# Nanobody variants against a decarboxylase

The target is 4-carboxymuconolactone decarboxylase from Actinomycetota.

Target sequence: MTEPSDELRRRGLERMAEVYGFEFQDGAGDFWRYTTDHLFADIWNRPGLSTRDRRLMIIGLLAATGTIDVLGIQLPAAYKNGELDEDELREIVIFLSHYVGWPTGAKLNTLVEEVIGRGR

Starting nanobody, numbered sequentially along the chain: EVQLVESGGGLVQPGGSLTLSCAASGFSIIYDIMAWYRQAPGKKRELVAGIVALGFINYDDSVKGRFTISRDNAKNSVYLQMNSLRAEDTAVYYCARAWSWNSPDDADVWGQGTLVTVSS

The predicted pose of the binder on its target:
Amino acid sequence: MTEPSDELRRRGLERMAEVYGFEFQDGAGDFWRYTTDHLFADIWNRPGLSTRDRRLMIIGLLAATGTIDVLGIQLPAAYKNGELDEDELREIVIFLSHYVGWPTGAKLNTLVEEVIGRGR
Amino acid sequence: EVQLVESGGGLVQPGGSLTLSCAASGFSIIYDIMAWYRQAPGKKRELVAGIVALGFINYDDSVKGRFTISRDNAKNSVYLQMNSLRAEDTAVYYCARAWSWNSPDDADVWGQGTLVTVSS
Repeated sequence: MTEPSDELRRRGLERMAEVYGFEFQDGAGDFWRYTTDHLFADIWNRPGLSTRDRRLMIIGLLAATGTIDVLGIQLPAAYKNGELDEDELREIVIFLSHYVGWPTGAKLNTLVEEVIGRGR
Repeated sequence: EVQLVESGGGLVQPGGSLTLSCAASGFSIIYDIMAWYRQAPGKKRELVAGIVALGFINYDDSVKGRFTISRDNAKNSVYLQMNSLRAEDTAVYYCARAWSWNSPDDADVWGQGTLVTVSS
């Protein structure tokens, strides 16, 4: 008999792989448990916003905090998953640069152009 | 120019240890998925281990507990510590930059490879 926590873990790891674009090995500890079993298994699966909507919110947050390394995961995932195309990615750069400033915008632009140049 | 240069390969006895290094130039590894692949004679290139900026790590089941992947962002380098080596670990080991470790086709930069021979 599969316990509810085992099913949540499986669902969470599956959702993480969908969102990030690569497979995850299971981990240990409370932070990992809340990440897989709640954040991804539940919150990322709520019907009120699409995956694309949530992605756009996270991209904005990461740009504003200057967390460029995490954008290096989020942007390729969005592009490869078909959530955002080349034109939309470039529009995001222009839009967010006006809010987060040109230095951060330049880094975002570099990442976006690198993602586009690699292709799907 | 984007380059990956592997080093540290050689001849080692079963049960021995070896450390592989991969020096990246022309880009910062902080934004990318970095991986070690290996190819034994007559076999396809297969993932050994992958690492991404958030610290997510993937190991092939055949090397779990024996191999450790790590990165040093300051030196722009990725390492593979190989312990308890077996004859079946004999292969050319390649460092790669990728947007996913799901398939070798997802890698866009490869090193030239370093030969590891495990021989009794």

All structures and shifts in binding below are computed predictions, with no measurement to confirm them.

## 1. S100M

The first change is S100M in the binder's CDR3, where the serine rests against target F22. Predicted binding is far weaker than for the starting design, which remains the running best. The variant cannot be placed reliably on the target. Methionine may be too long here, or the serine hydroxyl may be missed.

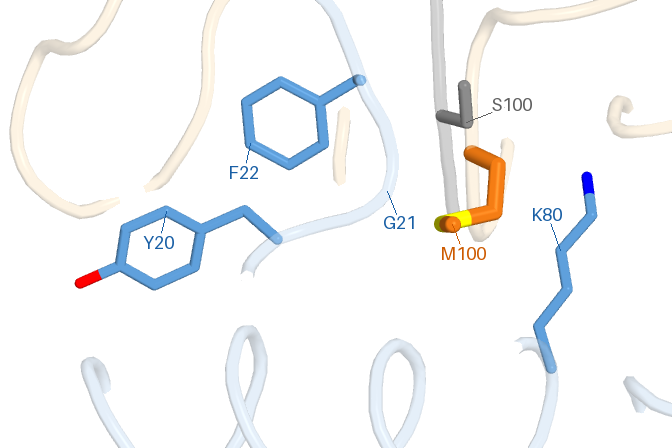
S100M near target Y20, G21, F22 and K80, with the old side chain gray, the new one orange and target residues blue. These views use one predicted model apiece and draw its polar contacts as dashes; the text counts only contacts that most of the models share.

## 2. I33L

Binder I33, in CDR1, also touches target F22, and this round makes it leucine. The variant scores above the start and becomes the running best. L33 still meets F22, while binder W99 trades target R120 for V115 and binder D106 loses its salt bridge to target K80. Leucine's different branching may suit the aromatic ring better, though the contacts do not single out a cause.

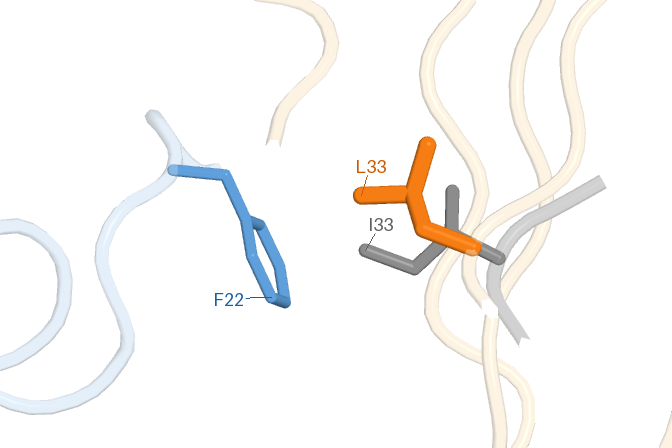
I33L beside target F22.

## 3. N58D

N58D alters a CDR2 asparagine that lies against target Q25 and hydrogen-bonds to it. The change is predicted to impair binding severely and is dropped. No dependable bound arrangement emerges. Aspartate keeps the size but replaces a hydrogen-bond donor with a negative charge, which may be unwelcome near target E23.

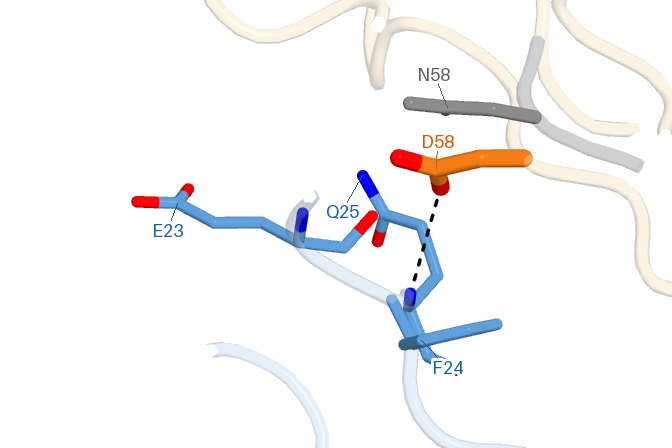
N58D with target E23, F24 and Q25.

## 4. I57N and W101A

This round pairs I57N with W101A. Binder I57 only grazes target Q25, whereas binder W101 leans on target F22 and hydrogen-bonds to the backbone of E23. The pair scores far below the running best, and its position on the target is uncertain. Losing the large indole ring is the likelier cause, but neither change is tested alone.

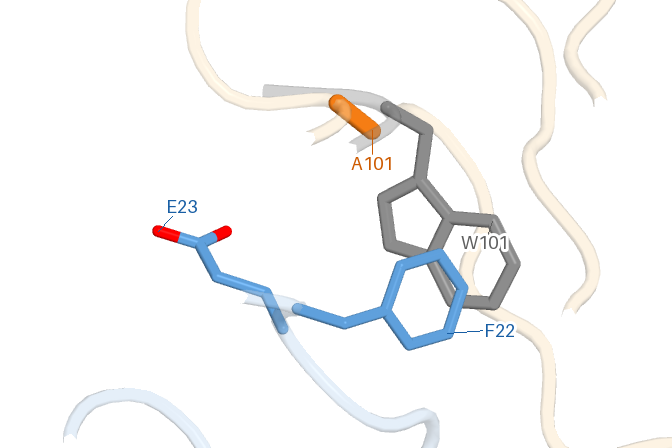
W101A with target F22 and E23.

## 5. N102S

In CDR3, N102S shortens a residue that contacts target E23 and hydrogen-bonds to its backbone. Predicted binding is weaker, so asparagine stays. Serine makes only glancing contact with E23, probably because its hydroxyl cannot reach the backbone as the longer amide does.

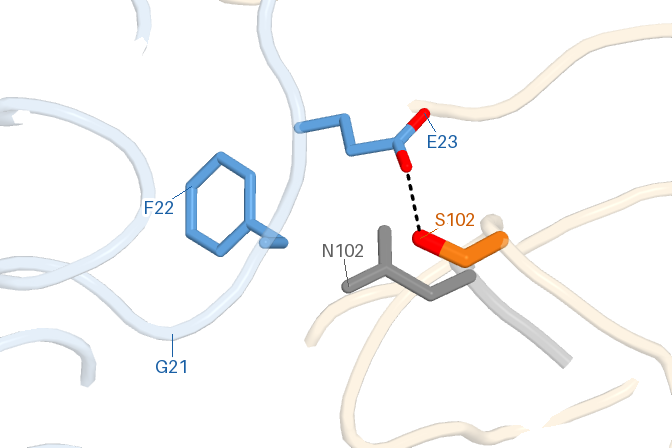
N102S alongside target G21, F22 and E23.

## 6. S28T and N58Y

S28T changes a CDR1 residue with no lasting target contact, and N58Y replaces the asparagine bonded to target Q25. Together they are predicted to improve binding, and both join I33L in the running best.

T28 still has no regular partner. Y58 gives up the hydrogen bond but lies against both target E23 and Q25, and binder F56 gains contact with target I73. The broad tyrosine ring plausibly helps by covering more of the target loop, although its effect is not separated from that of S28T.

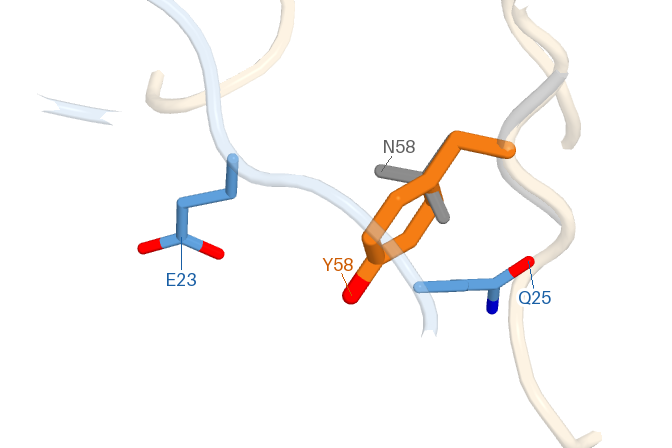
N58Y with target E23 and Q25.

## 7. D108Y

Binder D108 forms a salt bridge with target R118, and D108Y puts a neutral aromatic residue there. The variant scores about level with the running best and is not kept. Y108 hydrogen-bonds to R118 and rests against it, but binder R97 stops packing on that arginine, binder A98 loses its backbone bond to it, and binder V52 leaves target I73. The gains and losses may cancel.

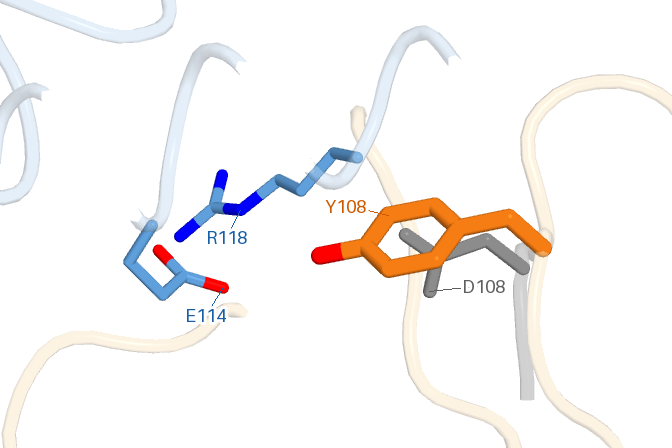
D108Y near target E114 and R118.

## 8. Y58K

Y58K exchanges the binder ring lying on target E23 and Q25 for a flexible, positive side chain. It scores below the running best. Lysine hardly reaches either residue and forms no salt bridge with E23, which suggests that surface coverage matters more here than an opposite charge.

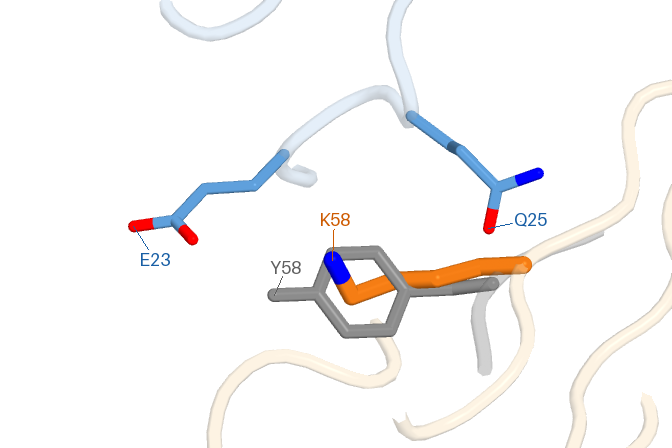
Y58K beside target E23 and Q25.

## 9. F56M

Binder F56, in CDR2, sits among target Y20, F22, F24 and I73. With F56M, predicted binding is much weaker. Methionine retains only F24, and binder Y58 loses target E23, though binder W99 picks up target G119. This largely aromatic cluster seems to need a flat ring, which a slender hydrophobic chain cannot replace.

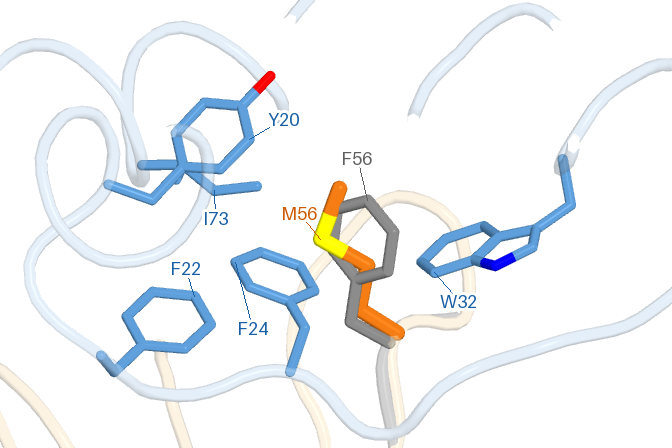
F56M among target Y20, F22, F24, W32 and I73.

## 10. L54P

L54P replaces the CDR2 leucine that contacts target V70. The change is predicted to impair binding, and leucine is retained. Proline loses V70 and merely brushes target D69. Its compact ring probably falls short of the hydrophobic surface, and it may also constrain the binder's turn.

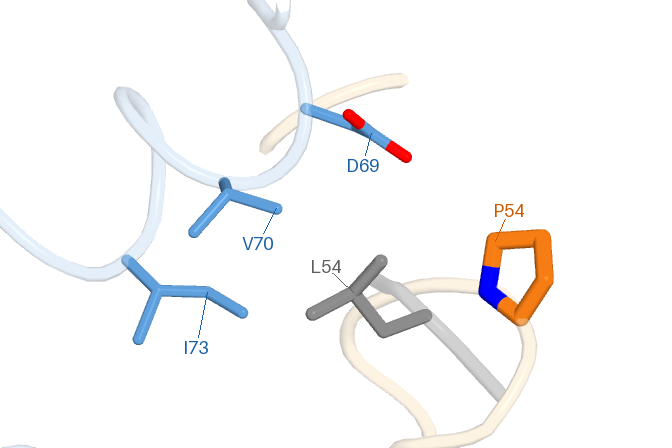
L54P facing target D69, V70 and I73.

## 11. S100A

S100A removes only the hydroxyl from the binder serine next to target F22. The variant scores far below the running best. Alanine still touches F22, but binder F56 loses target Y20 and F22 while gaining W32, and binder Y31 loses target L111. Since both alanine and methionine fare badly, size alone is an unlikely explanation. The hydroxyl may help hold CDR3 in a shape that seats the other loops.

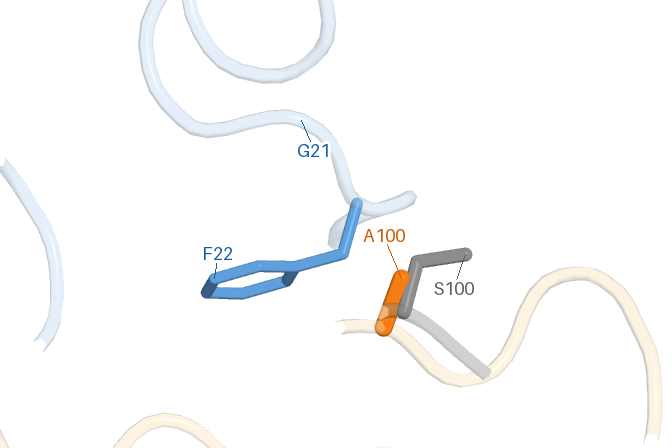
S100A with target G21 and F22.

## 12. W99D and W101R

W99D and W101R put charges in place of two CDR3 tryptophans. W99 spans target P76, Y79, K80, V115 and R118, while W101 meets target F22 and the E23 backbone. Predicted binding is far weaker, and the model finds no convincing placement. Charged side chains probably cannot supply the broad packing surfaces of the rings, but the share of each change is unknown.

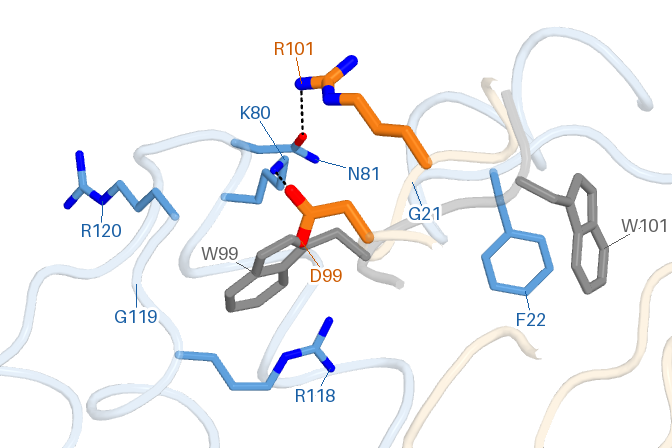
W99D and W101R near target F22, K80, R118 and their neighbours.

## 13. S100G and N102G

S100G and N102G strip the side chains from two binder residues touching target F22, with N102 also bonded to the backbone of target E23. The pair is predicted to impair binding heavily. The modelled complex is too uncertain to read contacts from. Two glycines may loosen CDR3 as well as removing polar groups, consistent with the earlier losses at each position.

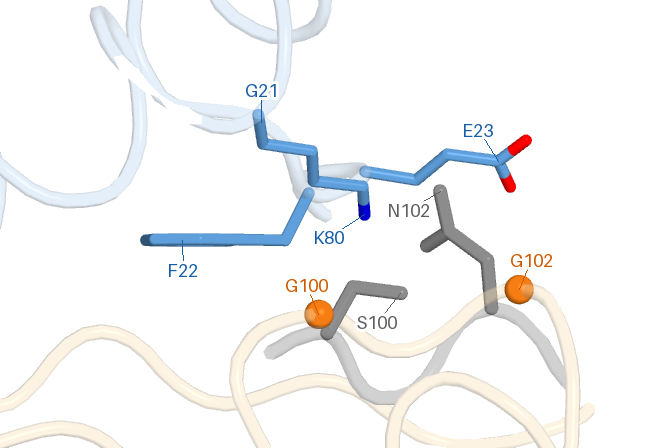
S100G and N102G with target G21, F22, E23 and K80.

## 14. Y59L

Binder Y59 hydrogen-bonds to target Q25 through its own backbone. Y59L scores far below the running best, even though that bond survives. Binder Y31, A53 and F56 lose target L111, I73 and F22, respectively. F56 gains target M16 and W32, and binder N102 adds a bond to the backbone of target G21. The tyrosine may support the position of CDR2, an indirect role that its own target contact would not reveal.

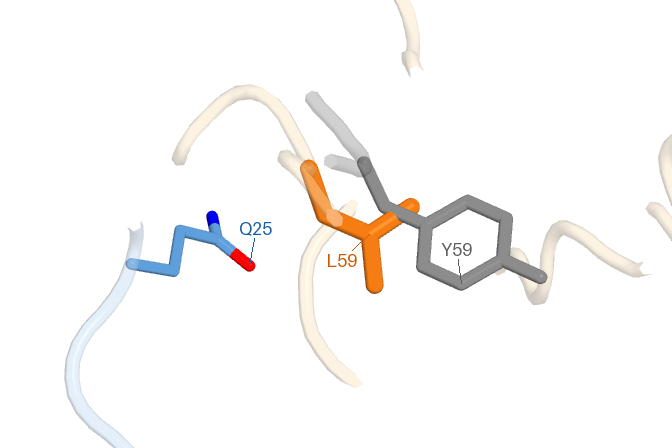
Y59L beside target Q25.

## 15. D108E

D108E lengthens the binder acid paired with target R118. Predicted binding is essentially unchanged, so the running best keeps aspartate. Glutamate preserves the salt bridge and adds packing against R118, while binder F56 loses target Y20. Together with D108Y, this suggests that the position accepts several ways of engaging the arginine.

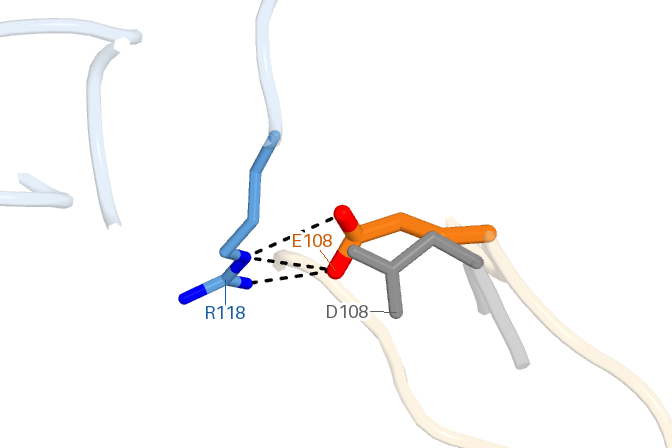
D108E with target R118.

## 16. R97D and W99E

This round combines R97D and W99E. Binder R97 lies against target R118 despite their like charges, and binder W99 covers the helical patch including target P76, Y79 and V115. The variant scores far below the running best, with no trustworthy bound structure. Any charge relief may be outweighed by losing the tryptophan or disturbing the base of CDR3, and the pair says little about R97D alone.

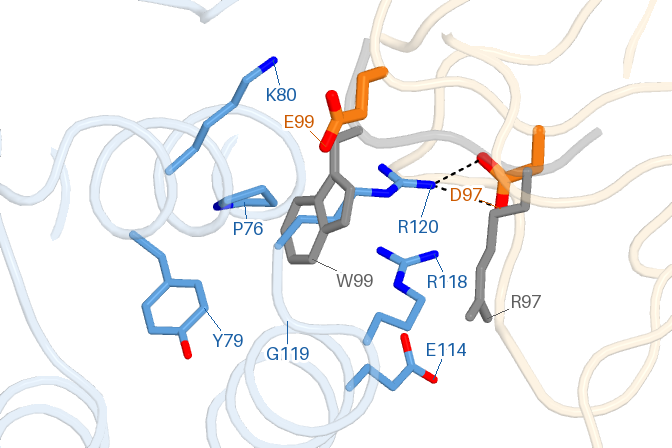
R97D and W99E near target P76, Y79, K80, E114 and R118.

## 17. Y31Q and L33D

In CDR1, Y31Q replaces a ring touching target I68, D69 and L111, and L33D replaces the leucine on target F22. Predicted binding is much weaker, and the binder's placement cannot be resolved. Both changes present polar groups to mostly hydrophobic surfaces, so either or both could be responsible.

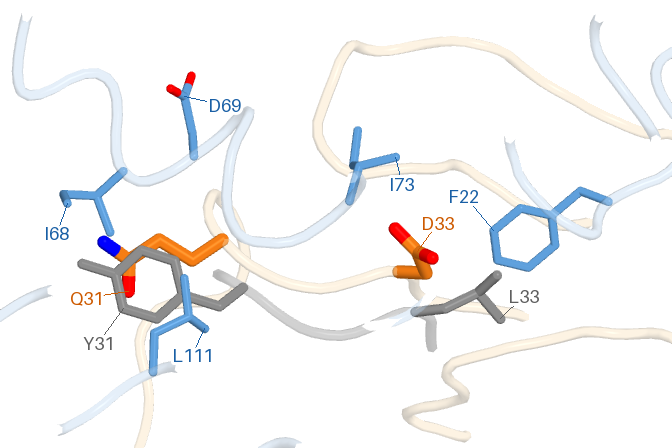
Y31Q and L33D with target F22, I68, D69, I73 and L111.

## 18. D32N

D32N neutralizes a CDR1 aspartate that forms a salt bridge with target R118 and also lies close to the negative target E114. The change is predicted to improve binding and enters the running best. N32 hydrogen-bonds to both E114 and R118. An amide can donate to the acid and accept from the arginine, so removing the repulsion while bonding to both likely outweighs the lost salt bridge.

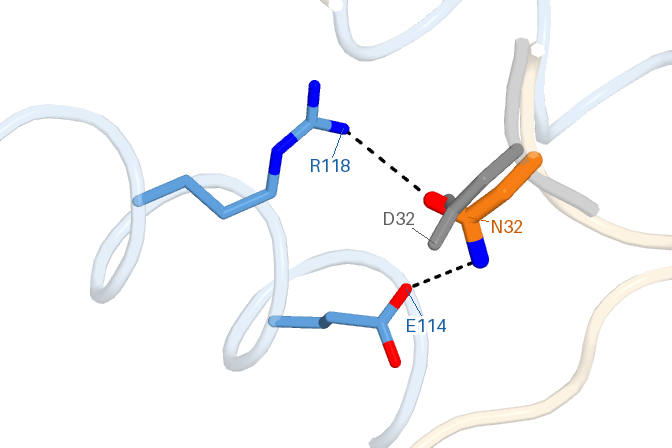
D32N with target E114 and R118.

## 19. A98Q

A98Q enlarges a CDR3 alanine whose backbone hydrogen-bonds to target R118. It scores far below the running best and is discarded. The bond persists, and the contacts do not explain the drop. One possibility is that glutamine crowds the binder's own loop.

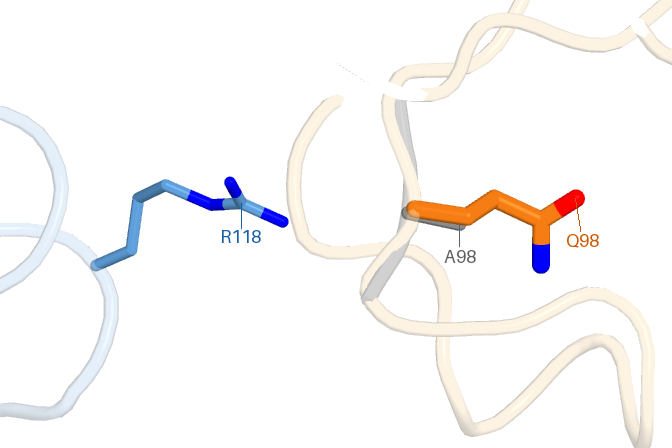
A98Q beside target R118.

## The overall best design

The best design carries S28T, D32N, I33L and N58Y. Its predicted binding is far stronger than that of the start, and its interface is modelled with confidence.

Final sequence: EVQLVESGGGLVQPGGSLTLSCAASGFTIIYNLMAWYRQAPGKKRELVAGIVALGFIYYDDSVKGRFTISRDNAKNSVYLQMNSLRAEDTAVYYCARAWSWNSPDDADVWGQGTLVTVSS

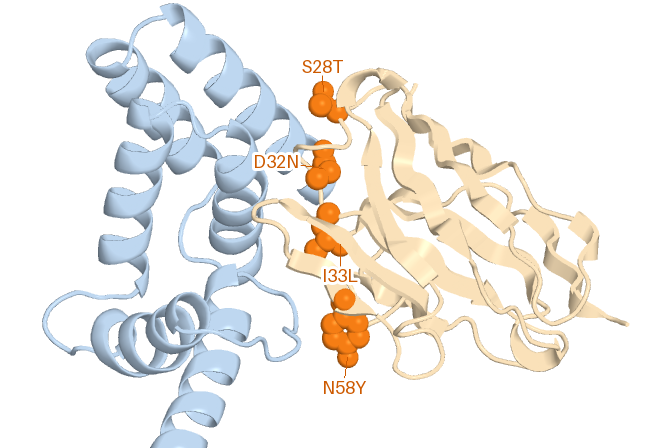
The final complex, with the target pale blue, the binder pale orange and the side chains that differ from the start as orange spheres.

## What this target wants from a binder

The predictions favor hydrophobic and aromatic side chains around target F22: leucine at binder 33, phenylalanine at 56 and probably tryptophan at 101, which is changed only in pairs. Along the same target loop, they favor serine at binder 100, asparagine at 102 to reach the E23 backbone, and tyrosine at 58 and 59.

On the target's helices, the preferred models place binder L54 on V70 and spread binder Y31 and W99 over broad patches, though the evidence for those rings also comes from paired changes. The target's E114 and R118 are better served by a neutral amide at binder 32 than by an acid. Binder 108 is more tolerant, with aspartate, glutamate and tyrosine faring alike.

The predictions argue against either charge at binder 58, methionine at 56, proline at 54, glutamine at 98, and replacing the large rings with small or polar residues. They also counsel care at binder 59, 98 and 100, where a change can preserve the local contact and still sharply weaken predicted binding.